# Pairing a minibinder with a strand of an ACT domain

An exposed β-strand offers backbone hydrogen bonds that water can already satisfy. A binder must replace that water while accommodating the nearby side chains, both polar and hydrophobic. Here the strand lies beside a helix in the UPF0735 ACT domain-containing protein Ilyop_0677, from Fusobacteriota.

Target sequence: MSKKEKREYYIVDKRILPNSIQNVIKVNDIVQLEKISKYEAIKRVGISRSTYYKYKDFIKPFFESGKETVFSVYMSLEDKPGVLARILDVVADTGMNILTITQNIPIDRTSKVTISLQTNEDMLRKIEAMLENITGLEGVKDLRVIGSN

Starting binder, 63 residues: NPELRVEIEIDVEVDDDDGDHVEVDAQYTLHFYGRIPTLAEVKAALRLGRRLLYEAVAEALAQ

All structures and binding effects described here are computed, and none is measured.

The binder's second strand pairs with target residues Leu99 to Ile105, while its helix meets the target helix around Leu88. Every replacement is in the binder, and each mutant is compared with the parent, meaning the best design so far.

## Mutant 1

Problem: Do Pro2 to Leu, Tyr28 to Trp and Tyr54 to Asp together weaken or strengthen the association?

Solution: They are predicted to weaken it greatly, and the parent stays. In the parent, strand residue Tyr28 hydrogen-bonds to and rests against target Gln103, helix residue Tyr54 touches target Ile105, and loop residue Pro2 has no lasting contact. The mutant cannot be placed reliably on the target, and no single replacement can be blamed.

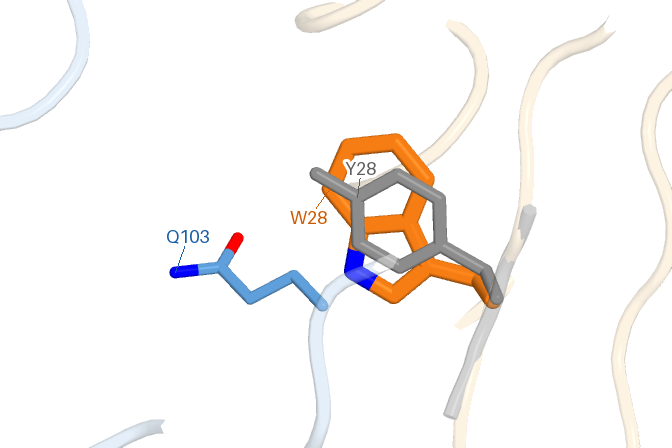
Tyr28 to Trp beside target Gln103, with the old side chain gray, the new one orange and the target residue blue. The close-ups each come from a single predicted structure, whose polar contacts are dashed; a bond that most other predictions lack is treated as absent in the text.

## Mutant 2

Problem: Does Ile36 to Pro weaken the interaction?

Solution: No, the modelled interaction tightens greatly, and this mutant becomes the parent. Both residues lie against target Asn97 from a binder loop, so the contacts do not explain the gain. Proline restricts backbone rotation and may hold the loop in a shape suited to binding.

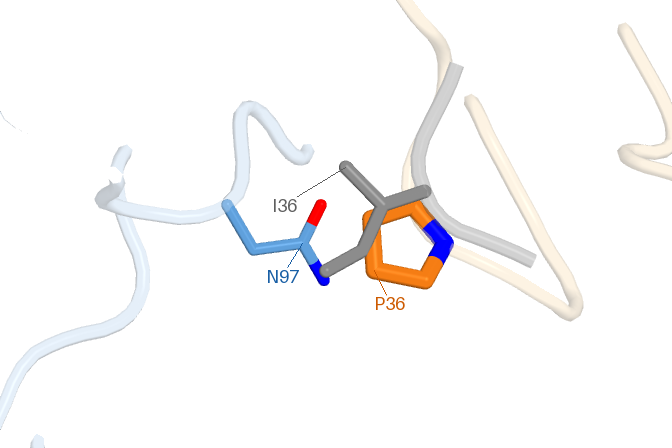
Ile36 to Pro beside target Asn97.

## Mutant 3

Problem: What is the likely effect of Tyr28 to His?

Solution: No real change is predicted, so Tyr28 stays. Histidine preserves the backbone pairing, the additional hydrogen bond and the packing with target Gln103, which binder Arg50 now also touches. Either polar aromatic ring appears to suit this glutamine.

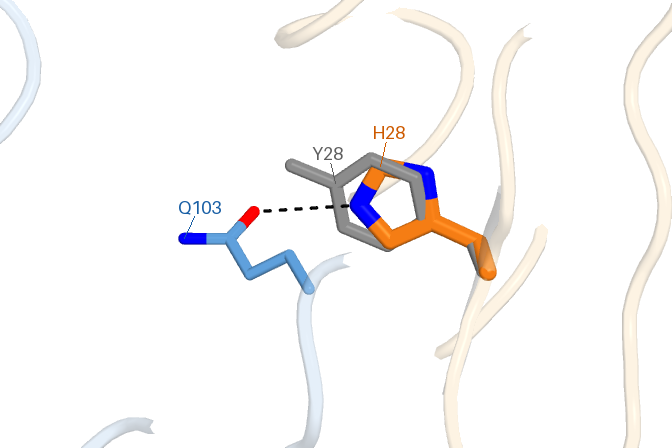
Tyr28 to His beside target Gln103.

## Mutant 4

Problem: True or false: Thr29 to Phe would boost affinity for the target.

Solution: False; predicted affinity drops sharply, and the parent stays. This strand position trades a hydrogen bond to target Thr102 for packing against it, while binder Leu30 gains contact with target Ile101. The lost bond or the bulky, rigid ring could be responsible, and this mutant alone cannot separate them.

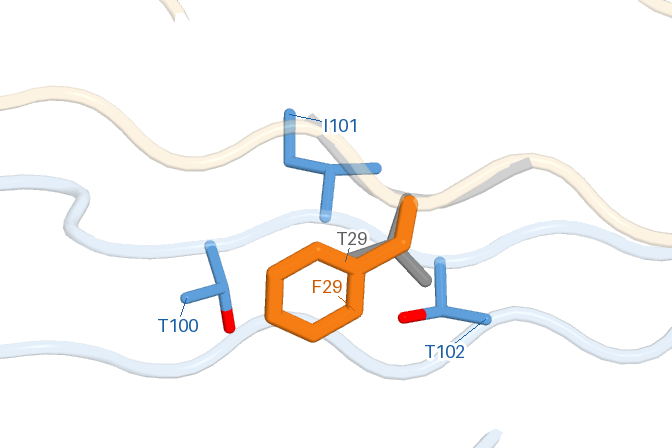
Thr29 to Phe with target Thr100, Ile101 and Thr102.

## Mutant 5

Problem: Does Gln27 to Thr give the target a stronger partner than the parent?

Solution: No, the prediction is an equivalent one, and Gln27 is retained. From the binder strand, glutamine reaches target Thr102 and Asn104, whereas the shorter threonine reaches only Asn104. The contact with Thr102 therefore seems to contribute little.

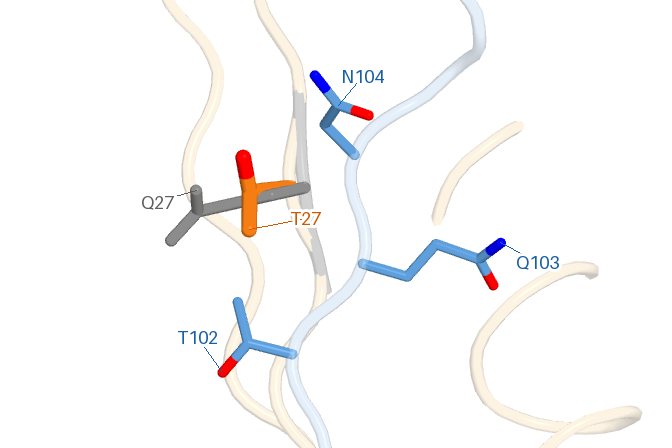
Gln27 to Thr with target Thr102, Gln103 and Asn104.

## Mutant 6

Problem: Is the Phe32 to Ile mutant a poorer binder than the parent?

Solution: No, it is predicted to bind better and becomes the parent. Both strand residues pack against target Ile98 and pair with the backbone of target Leu99. Elsewhere, binder His31, Leu39 and Val42 lose contact with target Thr100, Ala92 and Ile98, respectively. Isoleucine's preference for strands might help in this setting, but the contacts do not account for the improvement.

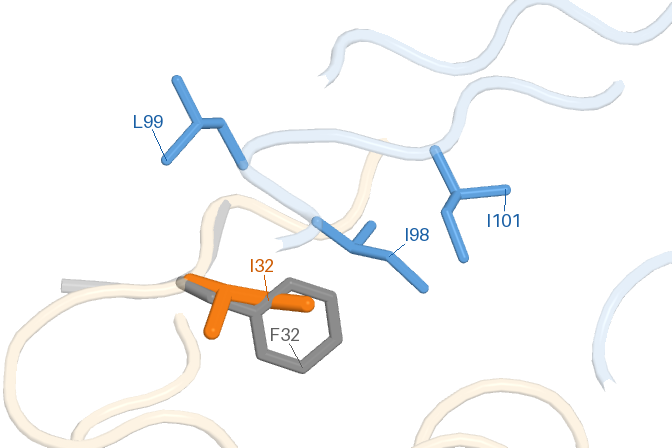
Phe32 to Ile with target Ile98, Leu99 and Ile101.

## Mutant 7

Problem: Does Leu46 to Gln weaken or strengthen the association?

Solution: It weakens the computed association severely, so the parent stays. Leu46, on the binder helix, nestles against target Leu84 and Ile101, while glutamine keeps only Leu84. Nearby contacts shift too, with binder Leu39 exchanging target Asp89 for Ala92. In this parent, placing a polar amide among hydrophobic side chains may cost more than the rearrangement repays.

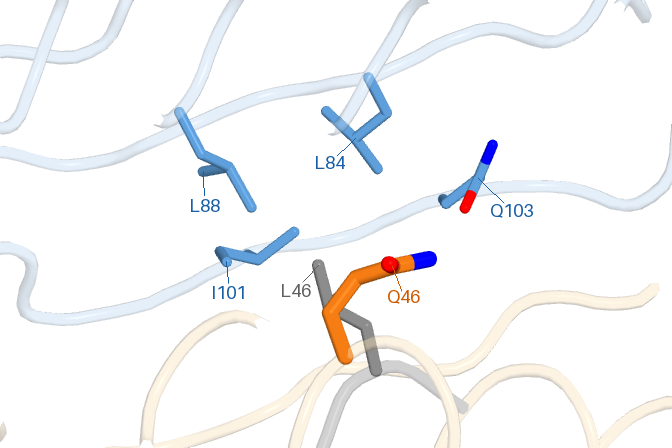
Leu46 to Gln with target Leu84, Leu88, Ile101 and Gln103.

## Mutant 8

Problem: Do Ala26 to Met, Tyr28 to Asn and Leu53 to Met weaken the interaction?

Solution: Yes, a large weakening is predicted, and none is kept. On the strand, Met26 preserves alanine's backbone pairing and packing with target Ile105, but Asn28 holds target Gln103 through the backbone alone. On the helix, Met53 loses leucine's contact with Ile105, and binder Ile32, Leu39 and Lys43 also shed contacts. Thinner packing is a plausible cause, although the replacements' separate effects are unknown.

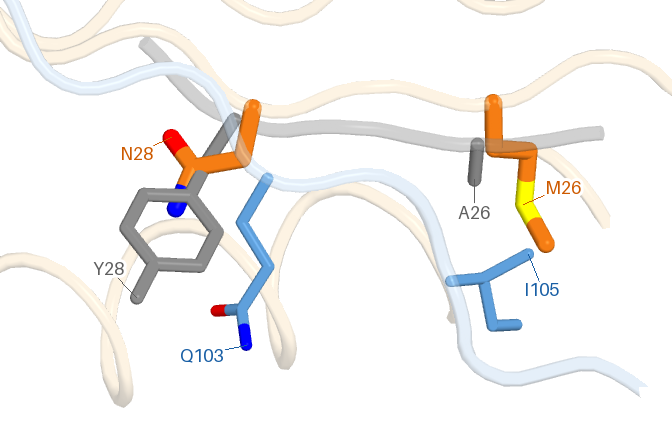
Tyr28 to Asn and Ala26 to Met with target Gln103 and Ile105.

## Mutant 9

Problem: What is the likely effect of combining His21 to Asp, Leu46 to Gln and Tyr54 to Asp?

Solution: A gain in binding is predicted, and all three pass into the new parent. Loop position 21 has no stable target contact before or after, and Asp54 gives up tyrosine's contact with target Ile105. Gln46 touches target Leu84 and Leu88, where leucine touches Leu84 and Ile101. Binder Leu30, Leu39 and Val42 gain packing against target Ile101, Ala92 and Ile98, respectively.

Since Gln46 alone is strongly unfavorable, its effect evidently depends on its companions. The aspartates may alter the charge balance or how the helix settles, but neither can be credited individually.

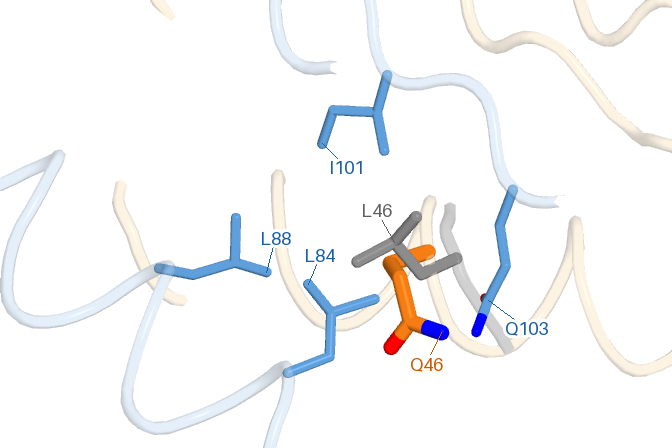
Leu46 to Gln among target Leu84, Leu88, Ile101 and Gln103.

## Mutant 10

Problem: True or false: Leu30 to Tyr would raise affinity.

Solution: False; expected affinity falls steeply, and Leu30 stays. In the parent, this strand residue both pairs with the backbone of target Ile101 and packs against it. With tyrosine, no dependable bound arrangement emerges. Its large ring and polar hydroxyl may not fit the space beside Ile101.

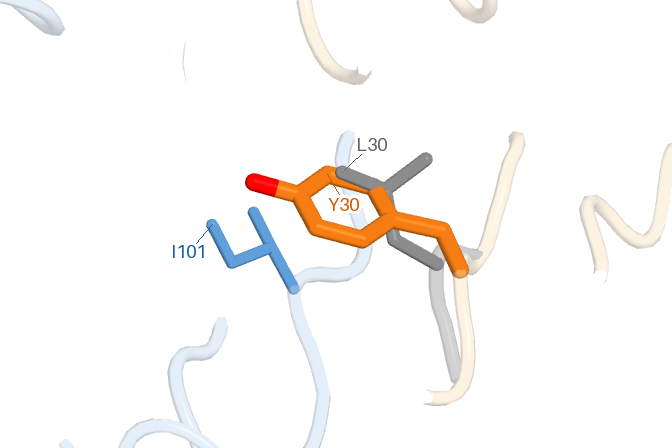
Leu30 to Tyr beside target Ile101.

## Mutant 11

Problem: Would Leu30 to Val make the binder a stronger partner?

Solution: No, a comparable one is predicted, and the parent stays. Valine keeps the backbone bond to target Ile101 but loses the packing, and binder Ile32 loses touch with target Ile98. Taken with the tyrosine result, this suggests that position 30 tolerates shrinking better than enlargement.

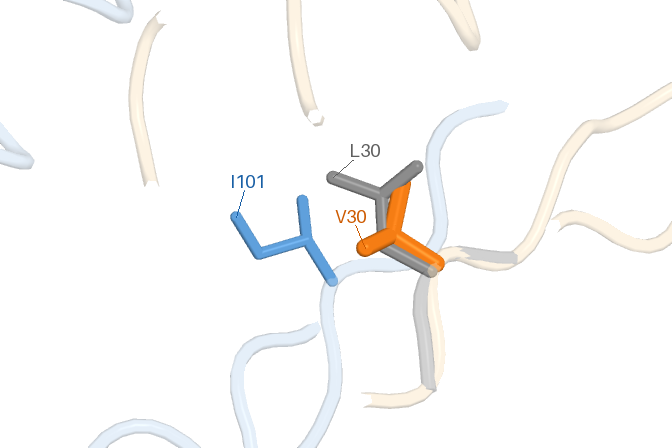
Leu30 to Val beside target Ile101.

## Mutant 12

Problem: Is a mutant carrying Ala26 to Val, Pro36 to Leu and Val42 to Trp a poorer binder?

Solution: Yes, it is predicted to be much poorer and is set aside. In the parent, Ala26 meets target Ile105, Pro36 meets target Asn97, and helix residue Val42 sits against target Leu88 and Ile98. The mutant's placement is too uncertain to assign contacts. Crowding by tryptophan and loss of the favorable proline are both plausible causes, and Val26 may contribute.

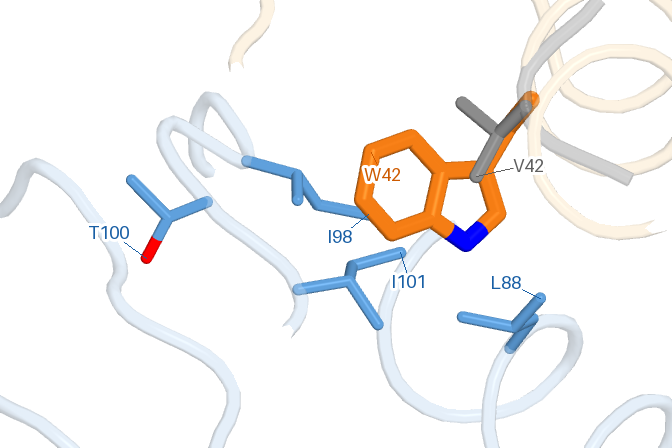
Val42 to Trp, laid onto the parent's pose, with target Leu88, Ile98, Thr100 and Ile101.

## Mutant 13

Problem: Do Ile32 to Phe, Tyr33 to Phe and Leu39 to Ala weaken or strengthen the association?

Solution: They are predicted to do neither, so the parent stays. Phe32 adds contact with target Ile101, while strand position 33 remains without a steady partner. On the helix, Leu39 packs against target Leu88, Asp89 and Ala92, but alanine only grazes the latter two. Binder His31 gains target Thr100, and binder Lys43 gains Leu88. These gains and losses may offset each other.

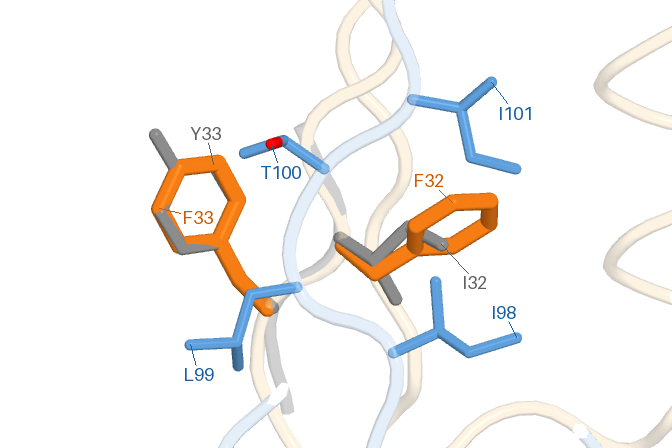
Ile32 to Phe and Tyr33 to Phe with target Ile98, Leu99, Thr100 and Ile101.

## Mutant 14

Problem: Does Ile32 to Phe alone weaken the interaction?

Solution: No, the modelled interaction is essentially unaffected, and Ile32 stays. Phenylalanine keeps the contacts with target Ile98 and Leu99 and adds Ile101, while binder His31 gains target Thr100. Isoleucine's advantage in mutant 6 thus seems to depend on the surrounding sequence.

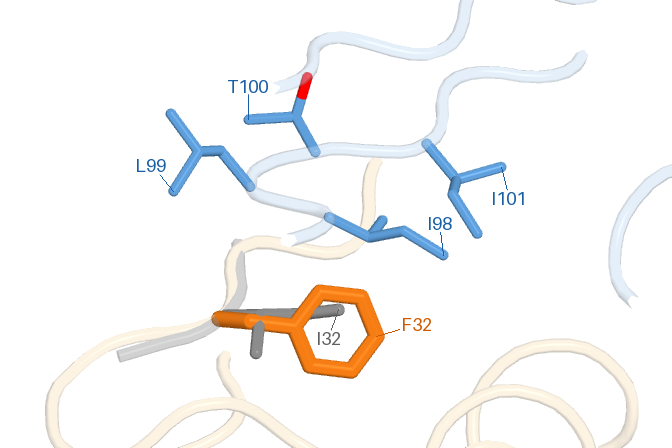
Ile32 to Phe with target Ile98, Leu99, Thr100 and Ile101.

## Mutant 15

Problem: What is Thr29 to Met likely to do?

Solution: Binding is expected to stay about the same, and Thr29 is retained. Like phenylalanine, methionine replaces the hydrogen bond to target Thr102 with packing. That bond therefore looks dispensable, and the ring's rigid bulk becomes the likelier explanation for mutant 4, although the parents differ.

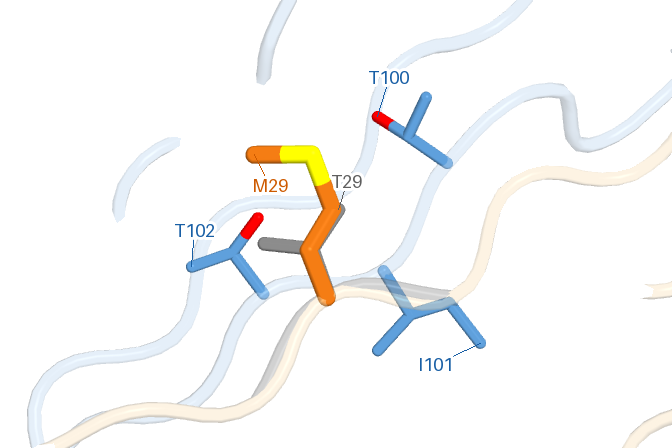
Thr29 to Met with target Thr100, Ile101 and Thr102.

## Mutant 16

Problem: True or false: Arg50 to Lys would boost affinity.

Solution: False; computed affinity stays level, and the parent stands. From the binder helix, Arg50 forms a salt bridge with target Asp79 and leans on target Pro106, whereas lysine only brushes target Gln103. The bridge may add little, perhaps because water competes well for both charges.

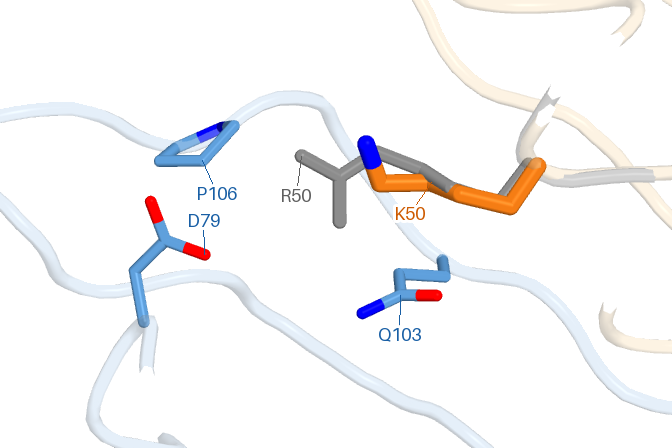
Arg50 to Lys with target Asp79, Gln103 and Pro106.

## What this target wants from a binder

The best design overall is mutant 9, predicted to bind far better than the start through a confidently modelled interface. It carries His21 to Asp, Phe32 to Ile, Ile36 to Pro, Leu46 to Gln and Tyr54 to Asp.

Final sequence: NPELRVEIEIDVEVDDDDGDDVEVDAQYTLHIYGRPPTLAEVKAAQRLGRRLLDEAVAEALAQ

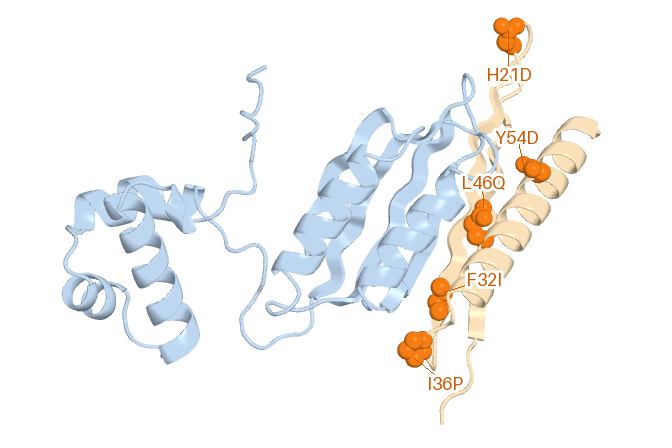
The whole final complex, with the target pale blue, the binder pale orange and side chains that differ from the start as orange spheres.

The predictions favor a binder strand whose positions 26, 28, 30 and 32 pair with the backbone of target Ile105, Gln103, Ile101 and Leu99. Along it, they favor a polar aromatic such as Tyr or His at 28, a modest aliphatic such as Leu or Val at 30, and hydrophobic Ile or Phe at 32. In the following loop, Pro36 gives the clearest single gain.

The binder helix covers the target's Leu84, Leu88 and Ile98 patch through positions 39, 42 and 46, while Lys43 pairs with target Asp89 and Leu53 meets target Ile105. Mostly aliphatic side chains suit this face, and Gln46 is favored only alongside Asp21 and Asp54.

The predictions argue against Phe at 29, Tyr at 30 and Gln46 on its own. Trp or Asn at 28 and Trp at 42 also warrant caution, though they appear only in combination with other replacements.